Nanobody design against the H-type lectin domain-containing protein of Actinobaculum suis

The target was an H-type lectin domain-containing protein from Actinobaculum suis, possibly a single domain of the full protein. The site was a largely nonpolar surface formed mostly by strands, with tyrosines and glutamates alongside. The binder was a 113-residue nanobody (VHH), numbered sequentially along its chain.

Target sequence: MKQPFKAGELIRAERMNEEFQAVESRADAARDGARFSIGGLSSWANSSITIIRRGNTFTITASFTKGSPINGYNQNVAFINNAQFRPTSTIALPAVSVIAGNPAPYQAGAVIVIEASGNVHCYVEQATSAVYVMGAWLV

Starting nanobody: EVQLVESGGGVVQPGGSLRLSCVASRIKSRLLFMAWYRQTPGNQRDWLATISSRGRTFYADSVKGRFTVSRDNAKNTVYLQMNSLRPEDTALYYCRDFMRSYWGQGTLVTVSS

A model of the two together, with the target as the first chain:
């Protein structure tokens, strides 16, 4: 954060170096992407959500689990508490679900919904043990 | 490879309605989720609506309340009922297998007086 100039306190080279360093830091973040990681809410706490933002492009890699069967539509499984990593309108991402069973690693379809408010929801077609998504959106 | 054919596009006046259809053929595996998108020139395709094989629906904020997605699994057909159409709804409309990257050719909707 820049501080306001005061009369007689003008060290112009230091201020310019600070501004150049700030510009370089923003350019590095734009190149490498800003990372945001959270767990799920309540019983979904062992879930893992990572969003990388590069300019106006977002990528997400996430796993959702609650230690018990996941079935149907589940609201508010996670909350993106940083507005800079939210979509600008509701999006739906295709996801896969893993049905536990011996010897049935059958995967059924799932949908992850992310609202502009930051609320995250999870829908599965069949009862499952985990849901995985890798997706992207633009703002 | 699955083939998707959209139809039902046309020219309508503002406030009008259209019903789009998407017929799937050459299906080798179950179509679990089907979705509608639209595209204007120079822009990316915008997601509009998704419907699960059991009829659960999801809508983009811009069309919620005006558009309704439905499906007839026996006919492998998905529909988009578009009501209260506006000039900004003018676009090429696509259906897609939401779980896979198959696109149809699109059907053009023009909303103008």
């Amino acid at each position: 954060m820049k501080q306001p100039f005061k009369a007689g306190e003008l060290i112009r080279a230091e201020r310019m170096n600070e501004e150049f360093q700030a510009v370089e830091s923003r350019a590095d973040a734009a190149r490498d992407g800003a990372r945001f990681s959270i767990g799920g809410l309540s019983s979904w706490a062992n879930s893992s959500i990572t969003i990388i933002r590069r300019g106006n492009t977002f990528t997400i890699t996430a796993s959702f689990t609650k230690g018990s069967p996941i079935n149907g539509y589940n609201q508010n499984v996670a909350f993106i508490n940083n507005a800079q990593f939210r979509p600008t309108s509701t999006i739906a991402l295709p996801a896969v679900s893993v049905i536990a069973g011996n010897p049935a690693p059958y995967q059924a379809g799932a949908v992850i919904v992310i609202e502009a408010s930051g609320n995250v929801h999870c829908y599965v077609e069949q009862a499952t043990s985990a849901v995985y998504v890798m997706g992207a959106w633009l703002v | 490879e699955v083939q998707l054919v959209e139809s039902g596009g046309g020219v309508v006046q503002p406030g009008g309605s259209l019903r789009l259809s998407c017929v799937a053929s050459r299906i080798k595996s179950r179509l679990l989720f089907m979705a509608w998108y639209r595209q204007t020139p120079g822009n990316q395709r915008d997601w509009l609506a998704t419907i699960s094989s059991r009829g659960r629906t999801f809508y983009a904020d811009s069309v919620k309340g005006r558009f309704t997605v439905s499906r007839d699994n026996a006919k492998n057909t998905v529909y988009l009922q578009m009501n209260s159409l506006r000039p900004e709804d003018t676009a090429l409309y696509y259906c897609r297998d939401f779980m896979r990257s198959y696109w149809g050719q699109g059907t053009l909707v023009t909303v103008s007086s």

All structures and outcomes described here were computed, not measured.

In the starting model, the nanobody's F33 (CDR1) lay against target G109, A110, V111, Y123 and E125. In CDR2, S52, R56 and F58 gathered around target Y123, the latter two also reached Y73, and S53 hydrogen-bonded to E125. CDR3 residues F98 and M99 covered the target's A92–P94 stretch, while framework residues Q44, W47 and D61 met target L138, I91/A92 and T90, respectively. Each step below was made on the parent, meaning the best design up to that point, and compared with it. All edits were to the nanobody.

Step 1. R54G/F98L/M99D ranked far worse than the parent and was dropped. In the parent, R54 in CDR2 only grazed target Y123 and E125, whereas F98 packed on A92, L93, P94 and V111, and M99 on P94. The variant could not be placed confidently on the target, so its contacts were unknown. A smaller side chain and a charge on this nonpolar patch may have been costly, but the three edits could not be separated.

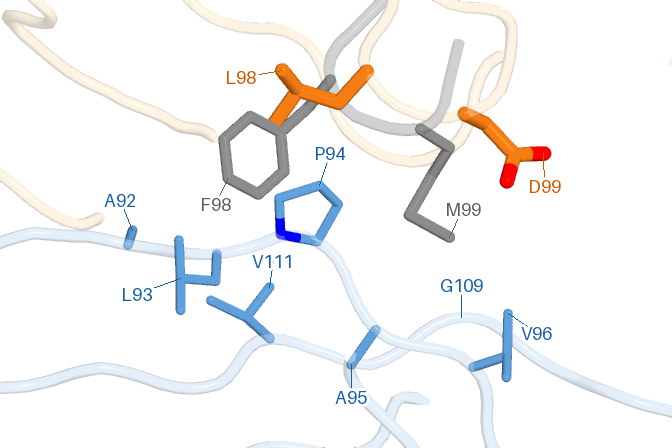
F98L and M99D overlaid on the parent's pose near target A92, L93, P94 and V111, with old side chains in gray, new ones in orange and target residues in blue. Throughout, dashed lines are the polar contacts of just the one model drawn; the text follows the consensus of the predictions, so the two can differ.

Step 2. With R54I/F98Y/M99I, predicted affinity fell sharply, and the parent stayed. No reliable pose emerged. These CDR3 changes were milder: tyrosine kept the ring at 98 and isoleucine kept 99 hydrophobic. Still, a hydroxyl near target A92–P94 and V111 might have lacked a partner, and a branched residue might have fitted P94 less well than flexible methionine. The CDR2 edit could also have contributed.

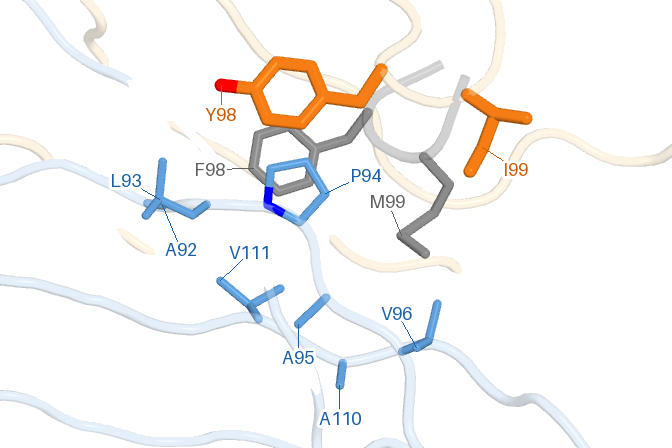
F98Y and M99I beside target A92, L93, P94 and V111.

Step 3. F33H/F58Y underperformed badly in silico and was not kept. The parent's F33 covered target G109–V111, Y123 and E125, and its F58 rested on Y73, V113 and Y123. Both replacements kept a ring but added polar atoms, which are costly to bury without hydrogen-bond partners. That was a plausible reason, although the model gave no trustworthy pose to check it against.

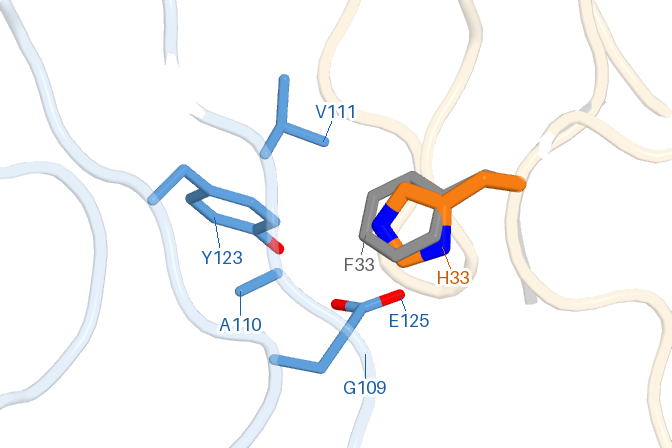
F33H, placed on the parent's pose, with target G109, A110, V111, Y123 and E125.

Step 4. F58S was expected to be a much weaker binder and was discarded. Serine is too short to replace a phenyl ring spanning target Y73, V113 and Y123, and the variant had no confident binding mode. As the only edit, it suggested that this CDR2 position needed nonpolar bulk.

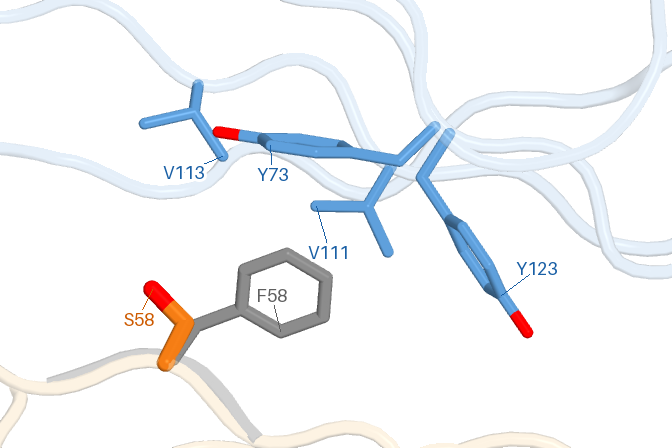
F58S overlaid on the parent's pose, facing target Y73, V111, V113 and Y123.

Step 5. For S53N/F98W, the modelled interaction got much weaker, so the parent was retained. S53 had hydrogen-bonded to target E125 through both backbone and side chain, and F98 had filled the space over A92–P94 and V111. Both replacements were larger and might have crowded their neighbours, but the pose was too uncertain to show this.

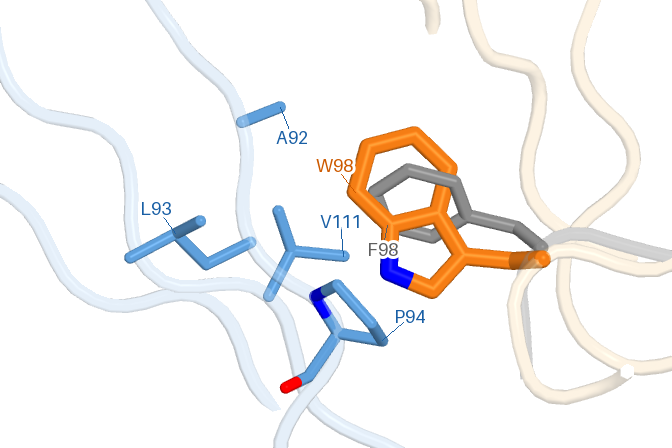
F98W on the parent's pose, next to target A92, L93, P94 and V111.

Step 6. S53A/Y59I/F98W ranked worse and was set aside. Alanine removed the hydroxyl that S53 offered to target E125, while Y59 in CDR2 had only brushed T90. Again there was no dependable pose. Tryptophan at 98 was common to this step and the previous one, which made it a suspect, but both also changed S53.

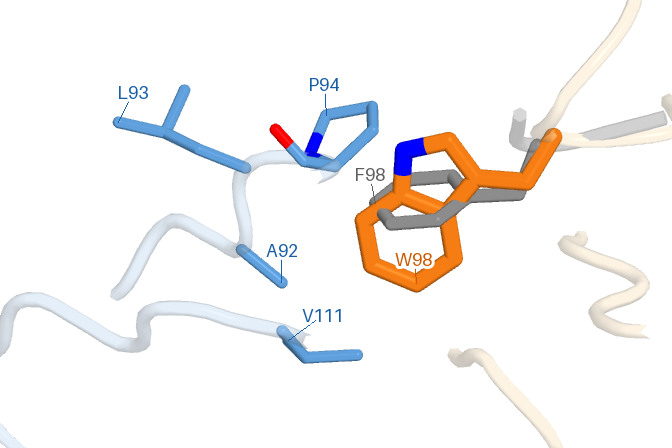
F98W with target A92, L93, P94 and V111.

Step 7. S52T lowered predicted affinity steeply and was not carried forward. In the parent, this CDR2 serine sat against target Y123. Threonine keeps the hydroxyl and adds just a methyl group, yet the variant could not be docked with confidence. The likely inference was that there was very little spare room beside the tyrosine.

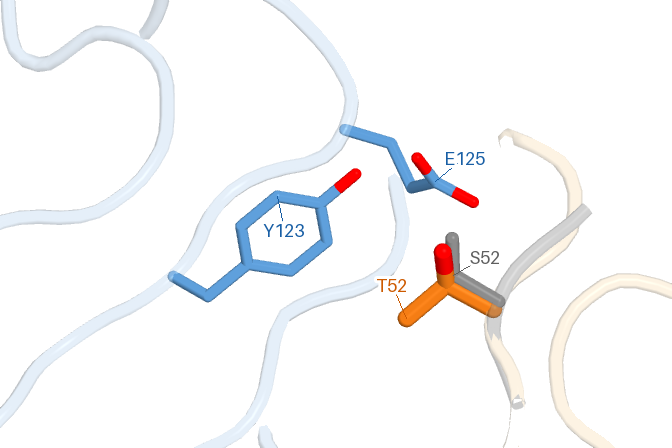
S52T overlaid on the parent's pose by target Y123 and E125.

Step 8. F33W/R56Y outperformed the parent by a wide margin in silico and became the new parent. W33 kept the packing on target G109, A110, V111, Y123 and E125 and added a hydrogen bond to E125, which an indole NH can donate and a phenyl ring cannot. Y56 packed on Y73 and Y123 as arginine had, now setting an aromatic ring against the two target tyrosines. The backbone of nanobody R54 also gained a hydrogen bond to E125. Either edit, or both, could have produced the gain.

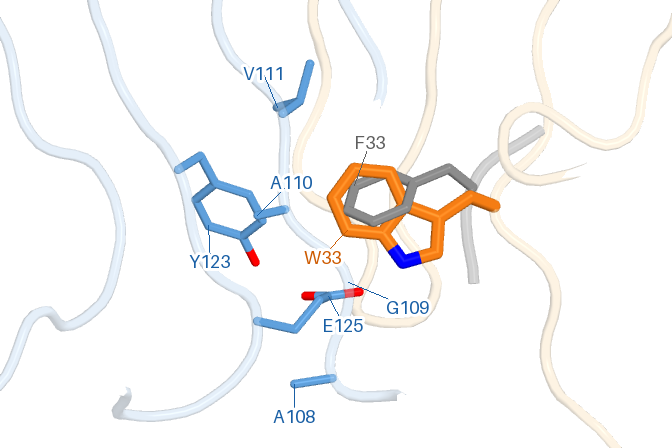
F33W among target G109, A110, V111, Y123 and E125.

Step 9. Predicted affinity rose with L32N/W33F/F58L, which took over as parent. N32 in CDR1, like the leucine before it, made no steady target contact. Returning to F33 gave up the indole hydrogen bond to target E125 and the packing on A110. L58 still touched Y73, V111 and Y123 but no longer V113, which nanobody W47 now reached. S53 lost its side-chain bond to E125, and D61 lost its bonds to T90 and lay near the like-charged target E115. These mostly unfavorable changes did not explain the improvement. They did show that tryptophan at 33 and a ring at 58 were not essential in this combination.

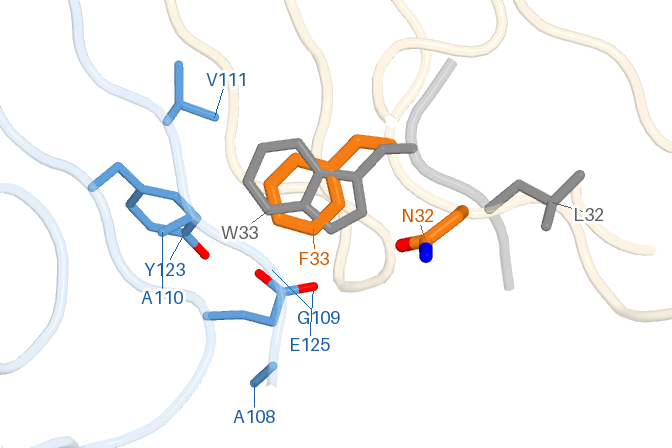
W33F and L32N near target G109, V111, Y123 and E125.

Step 10. F33L/T50W/S53D ranked far below the parent and was dropped. Leucine removed the ring lying on target G109, V111, Y123 and E125. Tryptophan added considerable bulk in CDR2 where T50 had only skimmed A92 and V111, and aspartate put a negative charge on a residue whose backbone bonded to E125. With no credible pose, any of the three could have been responsible.

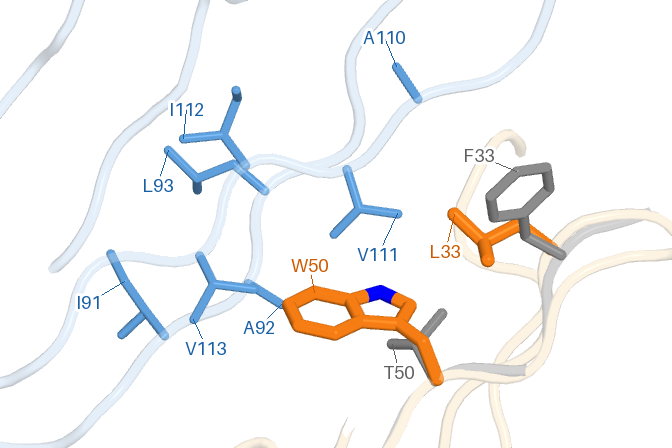
F33L and T50W, laid onto the parent's pose, with target A92, L93, V111 and V113.

Step 11. S52D was expected to bind far more weakly and was not kept. The parent's S52 packed on target Y123 and hydrogen-bonded to both Y123 and E125. D52 kept the bond to Y123 but lost the one to E125, bringing its carboxylate close to that glutamate. Nanobody S53 regained a bond to E125, but R54 lost its backbone bond there and M99 came off P94. Charge repulsion probably contributed, on top of the tight fit suggested by S52T.

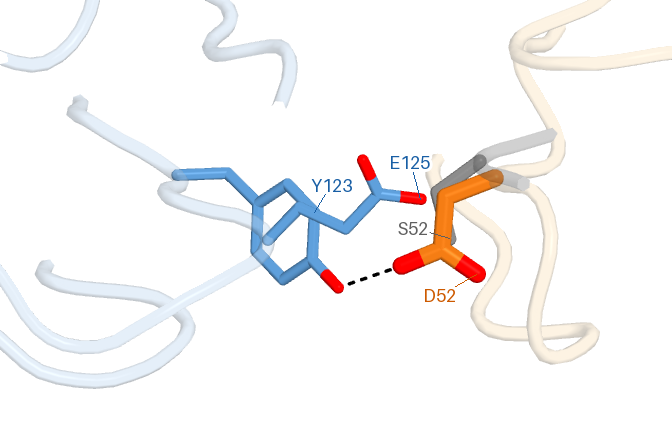
S52D beside target Y123 and E125.

Step 12. The modelled interaction got far weaker with T50S/S52L/Y56I, leaving the parent in place. Leucine at 52 was larger than serine and could not make its side-chain bonds to target Y123 and E125. Isoleucine at 56 removed the ring lying against Y73 and Y123, while T50 had had little contact to lose. No pose was reliable, and although the result fitted the earlier sensitivity at 52, it did not isolate that edit.

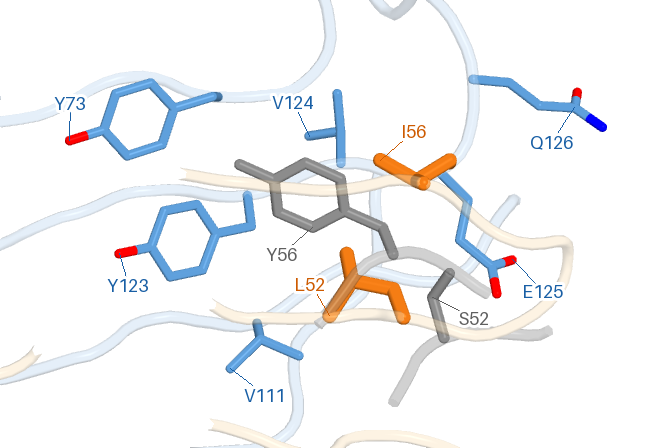
S52L and Y56I near target Y73, Y123 and E125.

Step 13. F33L/T50M heavily underperformed the parent in silico and was discarded. Its placement on the target was uncertain. As in step 10, the ring at 33 was removed while the side chain at 50, near target A92 and V111, was enlarged. Lost packing and crowding therefore both remained possible explanations.

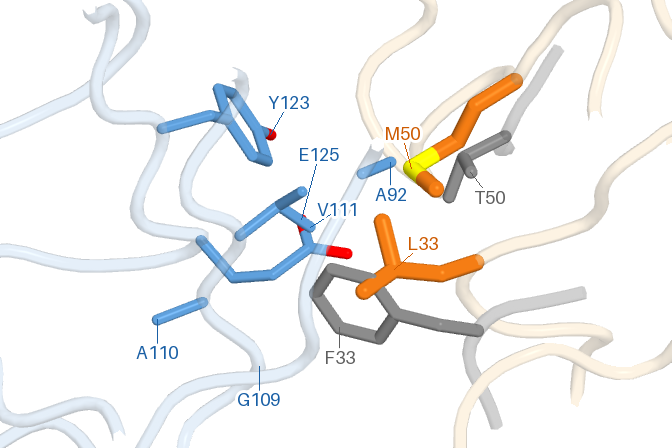
F33L and T50M with target A92, G109, V111, Y123 and E125.

Step 14. R54G/M99D brought a large fall in predicted affinity and was not adopted. In this parent, R54 hydrogen-bonded to target E125 and packed on E125 and Q126, whereas G54 hardly reached E125. D99 traded methionine's packing on P94 and G109 for a hydrogen bond to the G109 backbone. Nanobody N32 and F33 gained contacts, but W47 left V113, and S52 lost its packing on Y123 and its bond to E125. The new contacts apparently did not make up for the losses, and neither edit could be blamed alone.

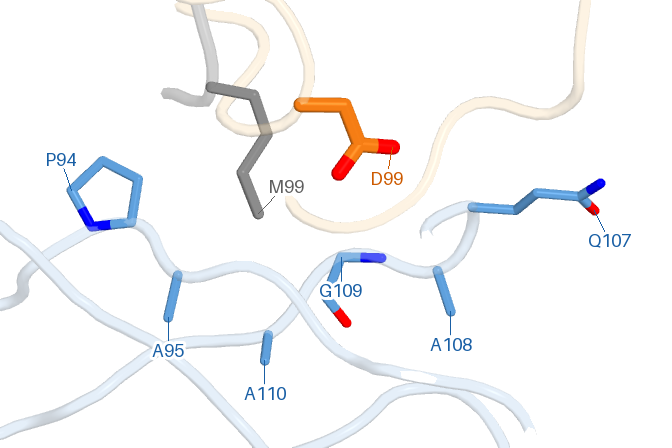
M99D next to target P94, A95, A108 and G109.

Step 15. F33W/S52D/S53E ranked far worse, and the parent stood. The variant had no convincing pose. Tryptophan at 33 had been accommodated in step 8, whereas S52D had been damaging by itself. The more likely problem was thus the pair of acidic side chains replacing serines that had bonded to target E125.

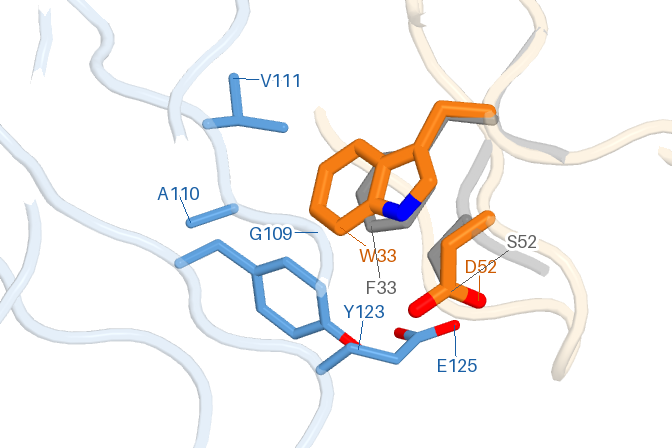
F33W and S52D overlaid on the parent's pose, with target G109, V111, Y123 and E125.

Step 16. F33L/S52V/L58A was expected to be a far weaker binder and was dropped. It removed the ring at 33, replaced the serine bonded to target Y123 and E125 with a branched nonpolar residue, and shortened the side chain covering Y73, V111 and Y123. The model settled on no clear pose. The edits at 52 and 58 resembled the unfavorable S52T and F58S, so several causes may have added up.

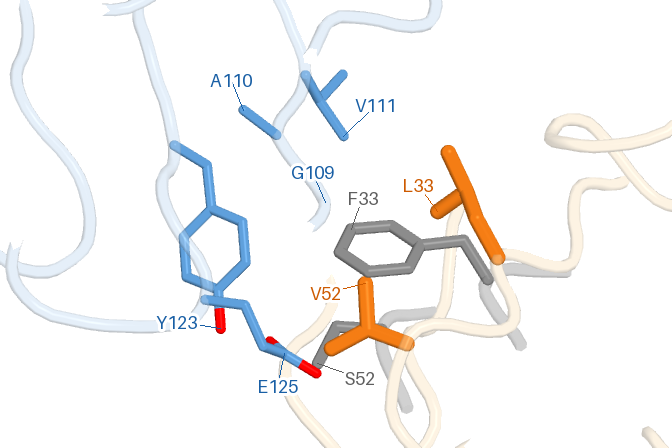
F33L and S52V on the parent's pose, near target G109, V111, Y123 and E125.

Step 17. F33V fell far short of the parent in silico and was not kept. Valine is hydrophobic, but probably too small to span target G109, V111, Y123 and E125 as phenylalanine did, and no confident complex was predicted. This single edit supported the need for a broad side chain at 33, in line with the leucine-containing variants.

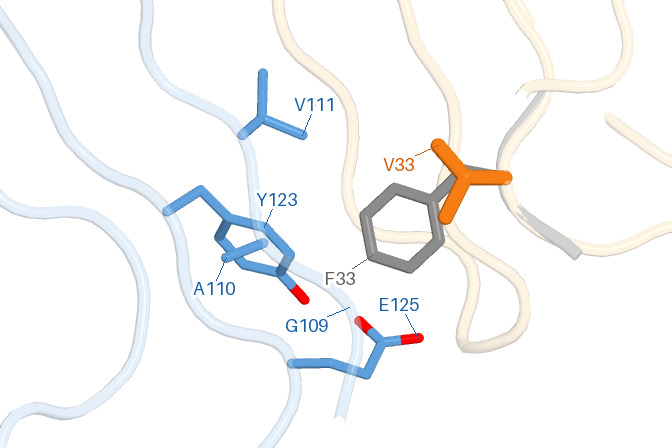
F33V overlaid on the parent's pose, facing target G109, V111, Y123 and E125.

Step 18. With R54S, the modelled interaction got stronger, and the variant became the parent. R54 had packed on target E125 and Q126 and bonded to the E125 backbone. S54 gave up those contacts, kept its own backbone bond to E125, and added a side-chain hydrogen bond to the glutamate. A short hydroxyl donor seemed to suit this spot better than a long, flexible cation. Glycine and isoleucine, tried here only alongside other edits, offered no such donor.

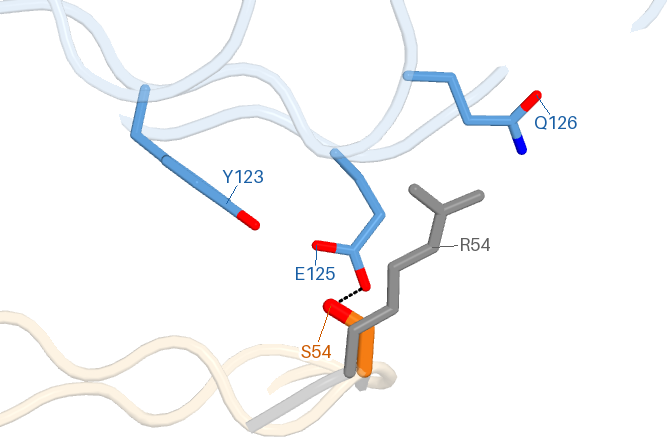
R54S with target Y123, E125 and Q126.

The design from step 18 was the best overall. It ranked far better than the start and had a confidently predicted interface. It carried L32N/R54S/R56Y/F58L, with position 33 back at phenylalanine.

Final nanobody: EVQLVESGGGVVQPGGSLRLSCVASRIKSRLNFMAWYRQTPGNQRDWLATISSSGYTLYADSVKGRFTVSRDNAKNTVYLQMNSLRPEDTALYYCRDFMRSYWGQGTLVTVSS

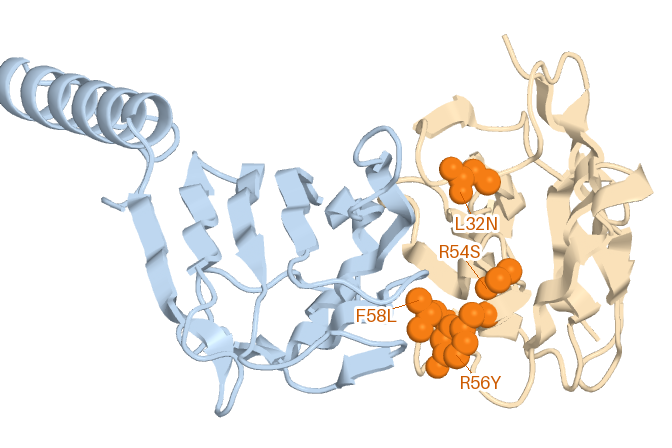
The final complex, with the target in pale blue, the nanobody in pale orange and side chains that differ from the start as orange spheres.

The predictions favored a binder that covered the target's nonpolar strands and surrounded E125 with small, neutral hydrogen-bond donors. Nanobody position 33 was best filled by phenylalanine or tryptophan over target G109–V111 and Y123. Position 58 suited leucine or phenylalanine against target Y73 and Y123, with tyrosine next to it at 56, although R56Y was never tested alone. Serines at 52, 53 and 54 all bonded to target E125 in the final model, and 52 accepted none of the replacements tried. F98 and M99 covered the patch around target P94, and every variant that altered them ranked worse, though always with other edits present. Framework W47 (on target T90, A92 and V113) and Q44 (on L138 and V139) completed the interface, and D61 remained near the like-charged E115; none of these three was edited.

The predictions argued most directly against enlarging or charging position 52 and against small side chains at 33 or 58. Combined edits also cautioned against acidic residues at 53 or 99 and extra bulk at 50 or 98.